Client: How does a small protein cover a helical surface where greasy side chains lie among acids, lysines and glutamines, without leaving the polar groups stranded? That is the problem posed by the bacterial UPF0342 protein LRC_11170.

The target sequence is: MINIYDTANQMEQDLRKTSQYQELKTAYEALKADETAFRCFNEIHSLQEELQKKQMSGQKPTEDDFKKLQDLGKEADGYETLQTLMQKEQALSMMMDELSKIIFRPIQELYKD

The starting minibinder, 69 residues long, is: SRIIDMIMELASDTFPAQSADEARALMKEADRIERVVDESGDPDADSIRKMLKLLRYFLTTALDRFYAQ

The predicted pose of the binder on its target:
Amino acid sequence: MINIYDTANQMEQDLRKTSQYQELKTAYEALKADETAFRCFNEIHSLQEELQKKQMSGQKPTEDDFKKLQDLGKEADGYETLQTLMQKEQALSMMMDELSKIIFRPIQELYKD
Amino acid sequence: SRIIDMIMELASDTFPAQSADEARALMKEADRIERVVDESGDPDADSIRKMLKLLRYFLTTALDRFYAQ
């Protein structure tokens, strides 16, 4: 009998060995060591949290929120370590999206009609 | 301007995104807006591109959260 969880555990081990995972890990450690860039990274995530909370309460982003996004986008562009992290995050996300498509393919095919 | 309206709508939709399909659709919308910006000659184009990069980053982290659930 197939034990699909043994396959999943093997995939987790293999994921750790991919260039996408290793490069993201390296980029994150480099970012943490760059104190000014890491502060900007934390501000970005704080703003993301703030705006998600606004959405939960039914509020839309304001012009002030737009200004904050614009200012943070400009600042973030100036930090090479942060830009590298964002690029590596995109690469990992693309791989995870493709893995998800492969895993769900039999279910998608079942309900295709 | 029309470009500012498009970006504010994208930003408004980014934070309530609740599925991988929705996040993927918003990624495509960000790509479309960037093409409009590139073709427009807008004097603020560089600032707009930097904001779009940040919004794409938020959508990327949202995709990862959906797969980590």

Consultant: Burying hydrocarbon is generally favorable, while a buried polar group needs a partner to replace the water it loses. All structures and binding effects here are computed predictions, not measurements. Each step is compared with the baseline, meaning the best design so far.

Client: How would you tag the binder's M8->D variant: better, worse or tie?

Consultant: A predicted tie, so the start remains the baseline. M8, in helix 1, rests against target F66, and aspartate keeps that contact. Since a short acid can stand in for a long hydrophobic chain, this position probably stays partly exposed to water.

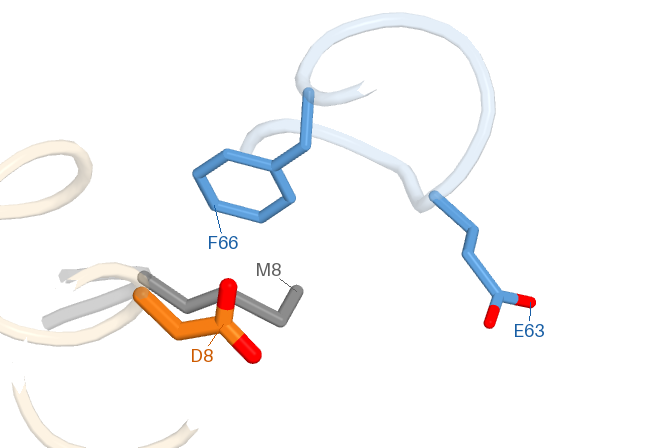
M8->D beside target E63 and F66, with the old side chain gray, the new one orange and target residues blue. Dashes in these pictures mark polar contacts in a single prediction; the description keeps to bonds found in a majority of the models.

Client: Is the design a worse binder after I4->K and A11->M together?

Consultant: No, it is predicted to bind far better, and both helix 1 replacements enter the baseline. I4 has no steady partner, whereas lysine forms a salt bridge with target E63 and lies against F66. A11 only grazes target L69, whereas methionine reaches P61, D65, F66 and L69. Binder M8 also gains target P61 and T62. Charge pairing and hydrophobic filling may both help, but their shares cannot be separated.

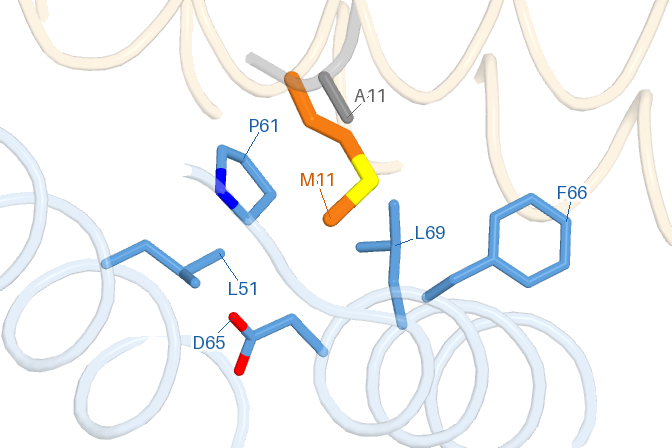
A11->M with target L51, P61, D65, F66 and L69.

Client: Is binding worse or better with M11->W?

Consultant: Far worse in the prediction, so M11 stays. Tryptophan keeps target P61, D65 and L69 but trades F66 for L51, and the distant hydrogen bond from binder D64 to target S93 disappears. The rigid indole may shift the binder where a flexible methionine can bend to fit.

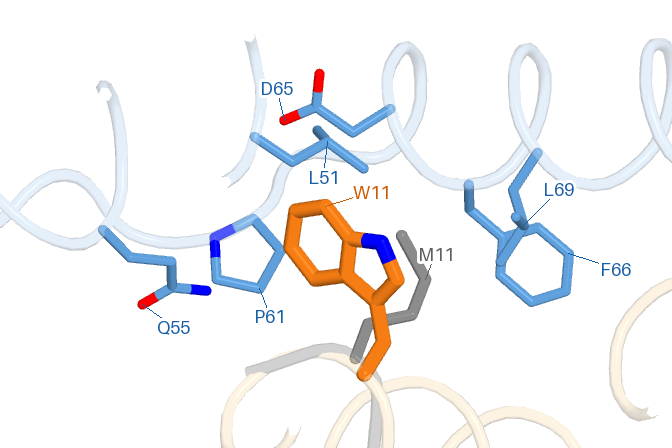
M11->W with target L51, Q55, P61, D65, F66 and L69.

Client: Would the design bind better or worse after P16->A?

Consultant: Better, as modelled, and A16 joins the baseline. Proline only brushes target Q55, while alanine settles against it, although binder M8 loses target P61. Alanine suits a helix and restores the backbone amide hydrogen that proline lacks, which may help seat this end of helix 1.

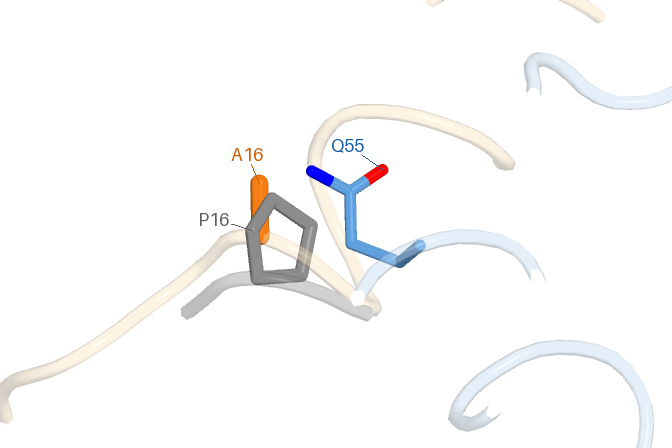
P16->A with target Q55.

Client: Does S12->A give better affinity than the baseline has?

Consultant: No, predicted affinity is about equal, and S12 stays. Either residue at this helix 1 position touches target P61, suggesting that the serine hydroxyl adds little.

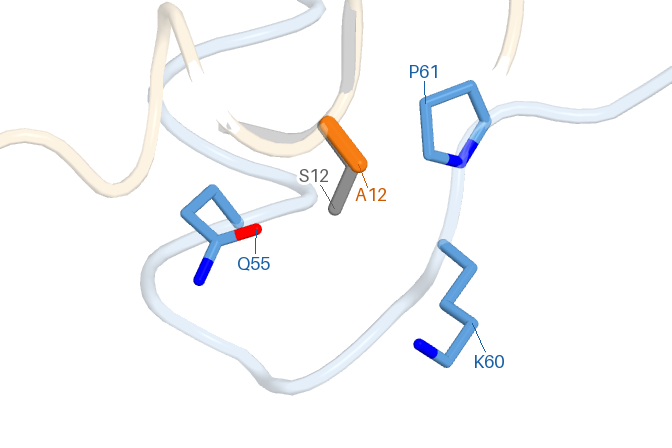
S12->A with target Q55, K60 and P61.

Client: Better, worse or tie for M11->Y?

Consultant: Predicted to be worse by a wide margin, so methionine is kept. Of its target partners P61, D65, F66 and L69, tyrosine retains only L69. Binder K53 and L54 also lose target M86. Taken with tryptophan, this suggests that the site accommodates large aromatic rings poorly.

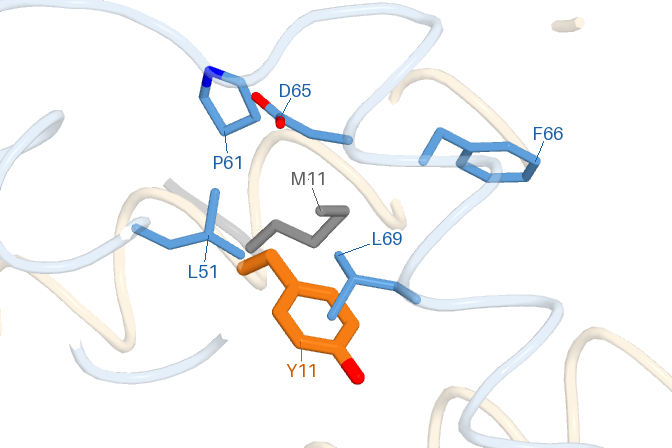
M11->Y with target L51, P61, D65, F66 and L69.

Client: Is the binder worse than the baseline after L54->F?

Consultant: Yes, its computed binding is far worse, and L54 stays. From helix 3, leucine nestles among target I44, L69, L72, G73 and M86. Phenylalanine loses L72, and contacts rearrange as far away as helix 1, where new hydrogen bonding from binder S12 to target Q55 fails to compensate. The ring is probably the wrong shape for this hydrophobic hollow.

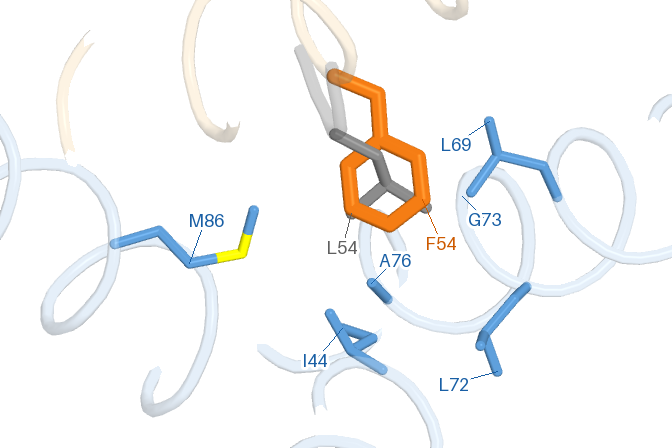
L54->F with target I44, L69, L72, G73, A76 and M86.

Client: Does K53->R make binding worse or better?

Consultant: Neither; the prediction is essentially unchanged, and K53 remains. Both side chains extend from helix 3 to hydrogen-bond with target Q83 and touch M86. Arginine adds a salt bridge to target D77, but an exposed ion pair competes with water, which may explain the lack of benefit.

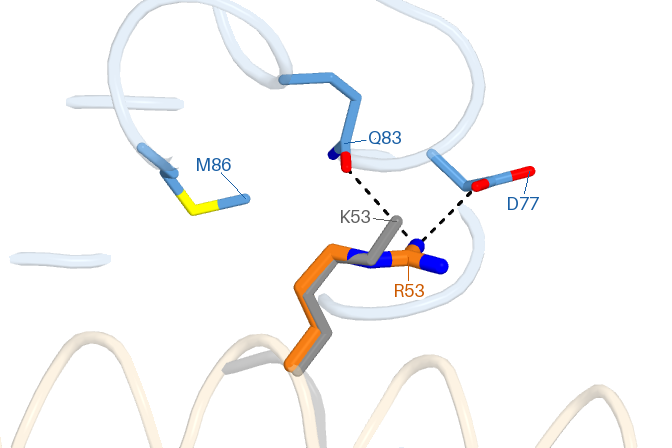
K53->R with target D77, Q83 and M86.

Client: Would it bind better or worse with M8->I plus T60->P?

Consultant: Worse, by prediction, so neither is kept. Position 8 exchanges target T62 and F66 for P61. In helix 3, proline gives up threonine's contact with target E89, and neighboring binder T61 loses its hydrogen bond to target Q48. A proline within a helix is a natural suspect, but this pair does not isolate it.

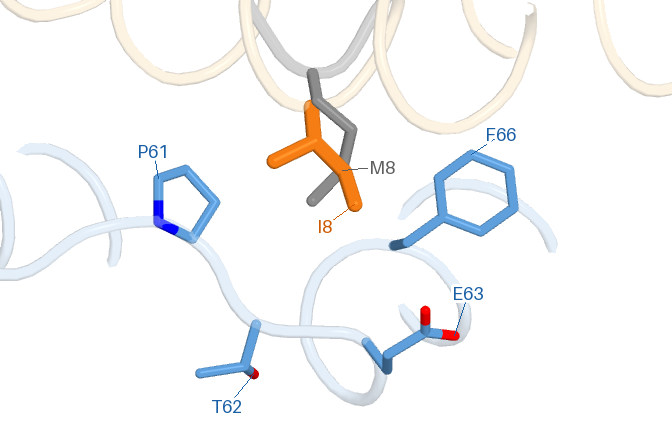
M8->I with target P61, T62, E63 and F66.

Client: Do M11->V and R65->W together improve affinity?

Consultant: No, poorer affinity is expected, and the baseline holds. The shorter, branched valine reaches target P61 and L69 but misses D65 and F66. In helix 3, R65 merely skims target Q48 and Q52, and tryptophan finds no lasting partner. Underfilling at position 11 is plausible, though either replacement could contribute.

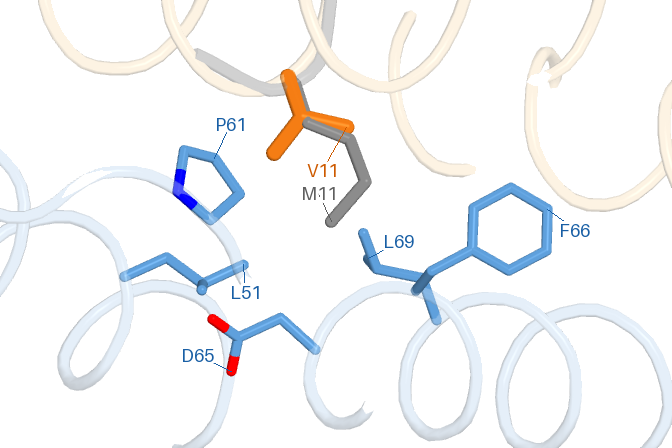
M11->V with target L51, P61, D65, F66 and L69.

Client: Which tag fits T60->Y: better, worse or tie?

Consultant: A computed tie, so T60 stays. Threonine touches target E89, while tyrosine lies along Q90, S93 and M94, with a hydrogen bond to Q90 and a backbone one to S93. Meanwhile binder Y67 loses target M96. The gains and losses may cancel, so a busier side chain need not mean a better design.

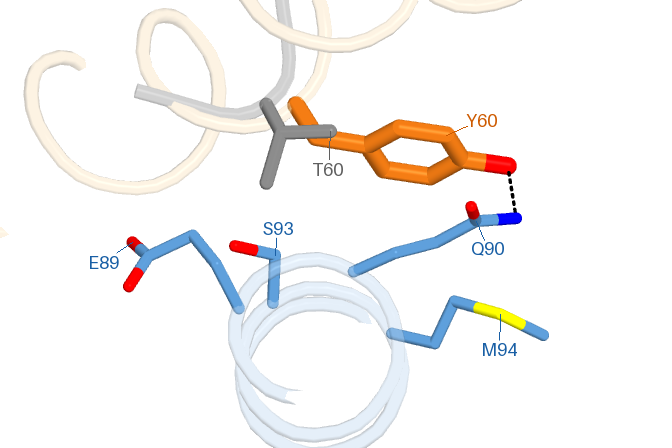
T60->Y with target E89, Q90, S93 and M94.

Client: Is it a worse binder after A16->Y?

Consultant: Yes, it is predicted to bind worse, and A16 is retained. Both residues meet target Q55, so the contacts do not explain the drop. With alanine ahead of both proline and tyrosine, a small, helix-friendly residue seems preferred.

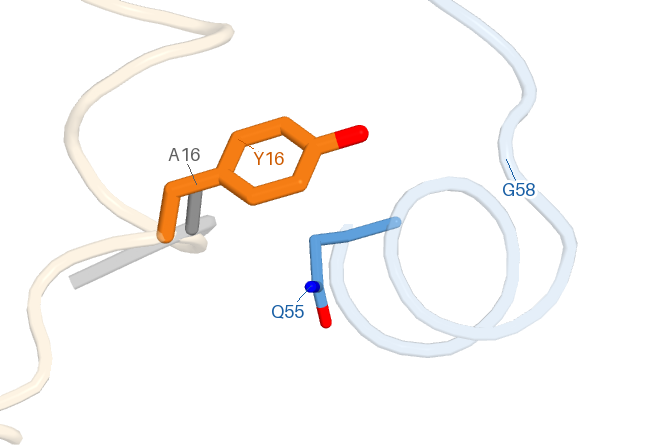
A16->Y with target Q55 and G58.

Client: Is binding worse or better with R24->P?

Consultant: Worse, as computed, so R24 stays. This helix 2 arginine forms a salt bridge with target D97, though it also sits near the like charge of target K101. Proline makes no steady contact, and binder K53 and L54 lose target M86. Either the missing ion pair or a distorted helix could be responsible.

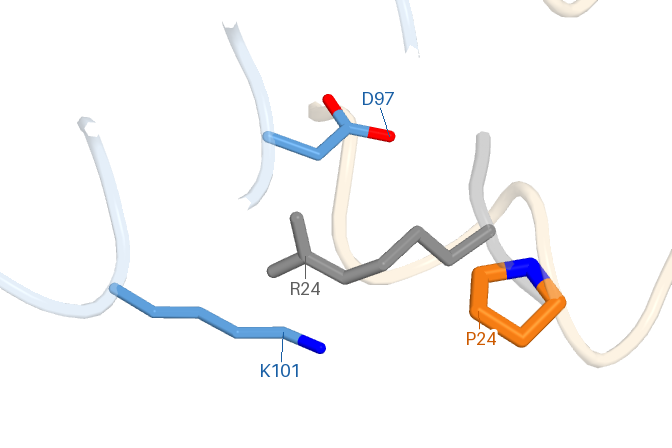
R24->P with target D97 and K101.

Client: Would M51->V leave it binding better or worse?

Consultant: Worse in the model, and M51 stays. Both residues reach from helix 3 to target F66, L69 and Q70. With valine, however, binder L55 loses target L69, and binder K53 and L54 lose target M86, despite gains elsewhere. The shorter chain may keep its partners only by shifting the helix.

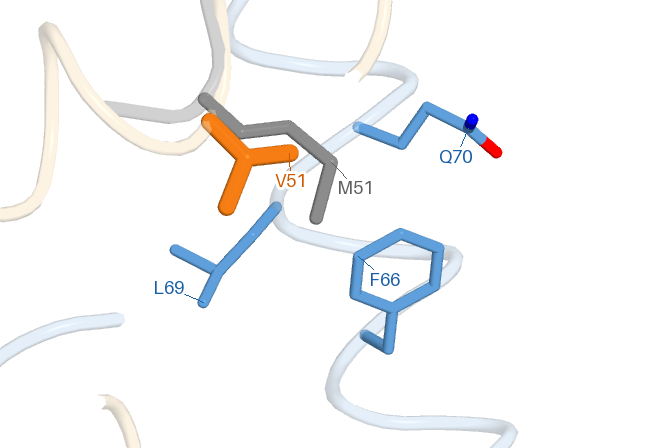
M51->V with target F66, L69 and Q70.

Client: Does R24->N bring better affinity than the baseline's?

Consultant: No, about equal affinity is predicted, so R24 remains. Asparagine scarcely reaches target D97, giving up the salt bridge but also the repulsion from target K101. The ion pair therefore looks dispensable, which suggests that proline's penalty here comes from its effect on the backbone.

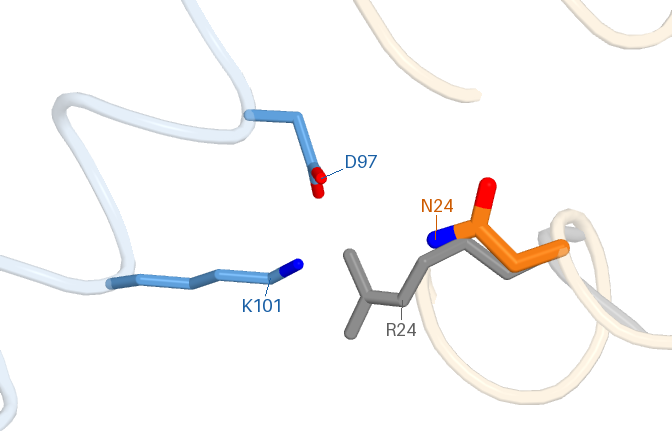
R24->N with target D97 and K101.

Client: Is K50->R better, worse or a tie?

Consultant: A tie in the predictions, and K50 stays. Either residue runs from helix 3 along target G73, K74 and D77 and pairs with the charge of D77. The two long, positive side chains appear interchangeable here.

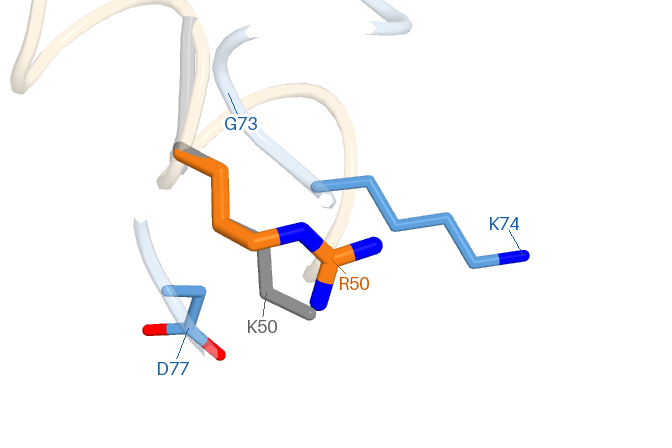
K50->R with target G73, K74 and D77.

Client: Does Y67->L make it a worse binder than the baseline?

Consultant: No, it is expected to bind better, and L67 is carried forward. Near the end of helix 3, tyrosine touches target M96, D97 and S100 and hydrogen-bonds to D97. Leucine keeps contact with M96 and D97 without that bond, and binder L63 now reaches target D97. A more compact side chain may let the helix settle closer.

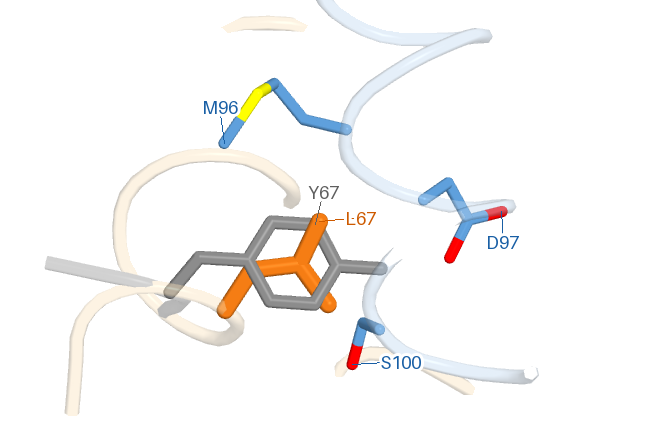
Y67->L with target M96, D97 and S100.

Client: Is binding worse or better with K4->R and Y57->R?

Consultant: Neither; modelled binding is similar, and neither is adopted. Arginine at position 4 keeps the target E63 salt bridge and F66 contact. In helix 3, Y57 lies against target I44, H45, M86 and E89, hydrogen-bonding to H45. Arginine there touches target F41 and M86 and forms a salt bridge with E89. Binder T61 loses its bond to target Q48, while binder D64 no longer sits near the like charge of target E89. These changes may offset one another.

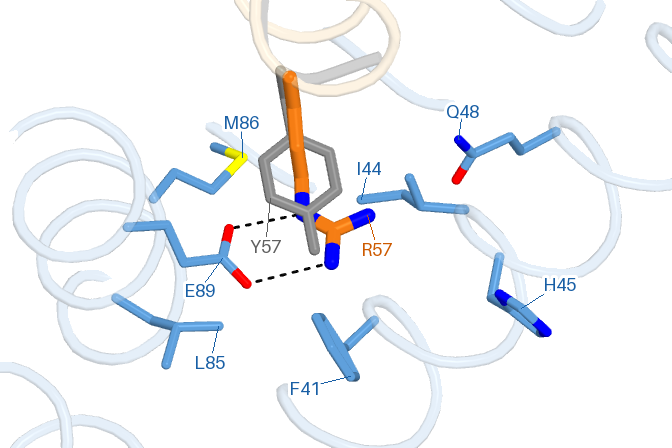
Y57->R with target F41, I44, H45, Q48, L85, M86 and E89.

Client: Would the design bind better or worse after I7->L?

Consultant: Worse, according to the prediction, so I7 stays. Both isomers touch target F66 from helix 1, but with leucine, binder M8 loses target T62 and binder L54 loses target G73 and M86. Different branching may alter how the helices sit together.

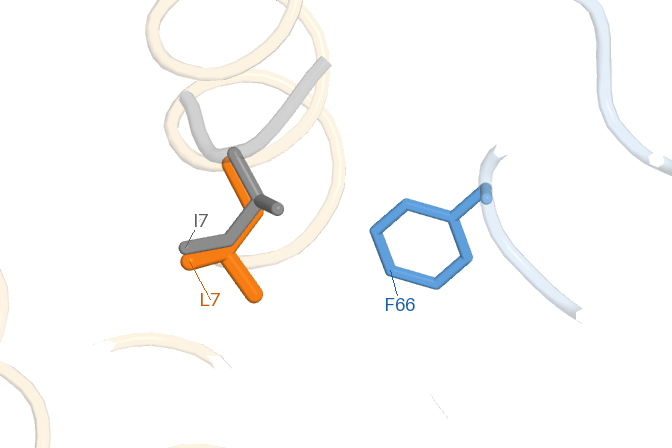
I7->L with target F66.

Client: Which design comes out best overall?

Consultant: The one carrying I4->K, A11->M, P16->A and Y67->L. It is predicted to bind far better than the start, and its interface is modelled with confidence.

Its sequence is: SRIKDMIMELMSDTFAAQSADEARALMKEADRIERVVDESGDPDADSIRKMLKLLRYFLTTALDRFLAQ

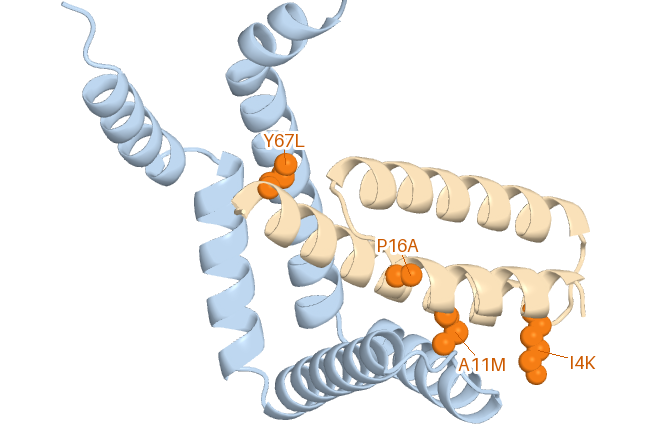
The whole final complex, with the target pale blue, the binder pale orange and side chains that differ from the start as orange spheres.

Client: So what does this target want from a binder?

Consultant: The predictions favor well-fitted aliphatic side chains around target F66 and L69: binder I7, flexible methionines at 11 and 51, and L54 extending toward target I44 and M86. They also favor alanine at binder position 16 and leucine at 67. A positive residue at 4 pairs with target E63, though its own contribution is not isolated. Binder F15, Y57 and F58 cover the target's I44 to Q55 stretch, but none is varied alone.

Binder positions 8, 12, 24, 50, 53 and 60 each tolerate a replacement, and extra polar bonds at 53 or 60 bring no predicted gain. The predictions argue against large aromatic rings at 11, 16 and 54, valine at 51, leucine at 7, and proline in the binder's helices. Fit in the hydrophobic center appears to matter more than added bonds around it.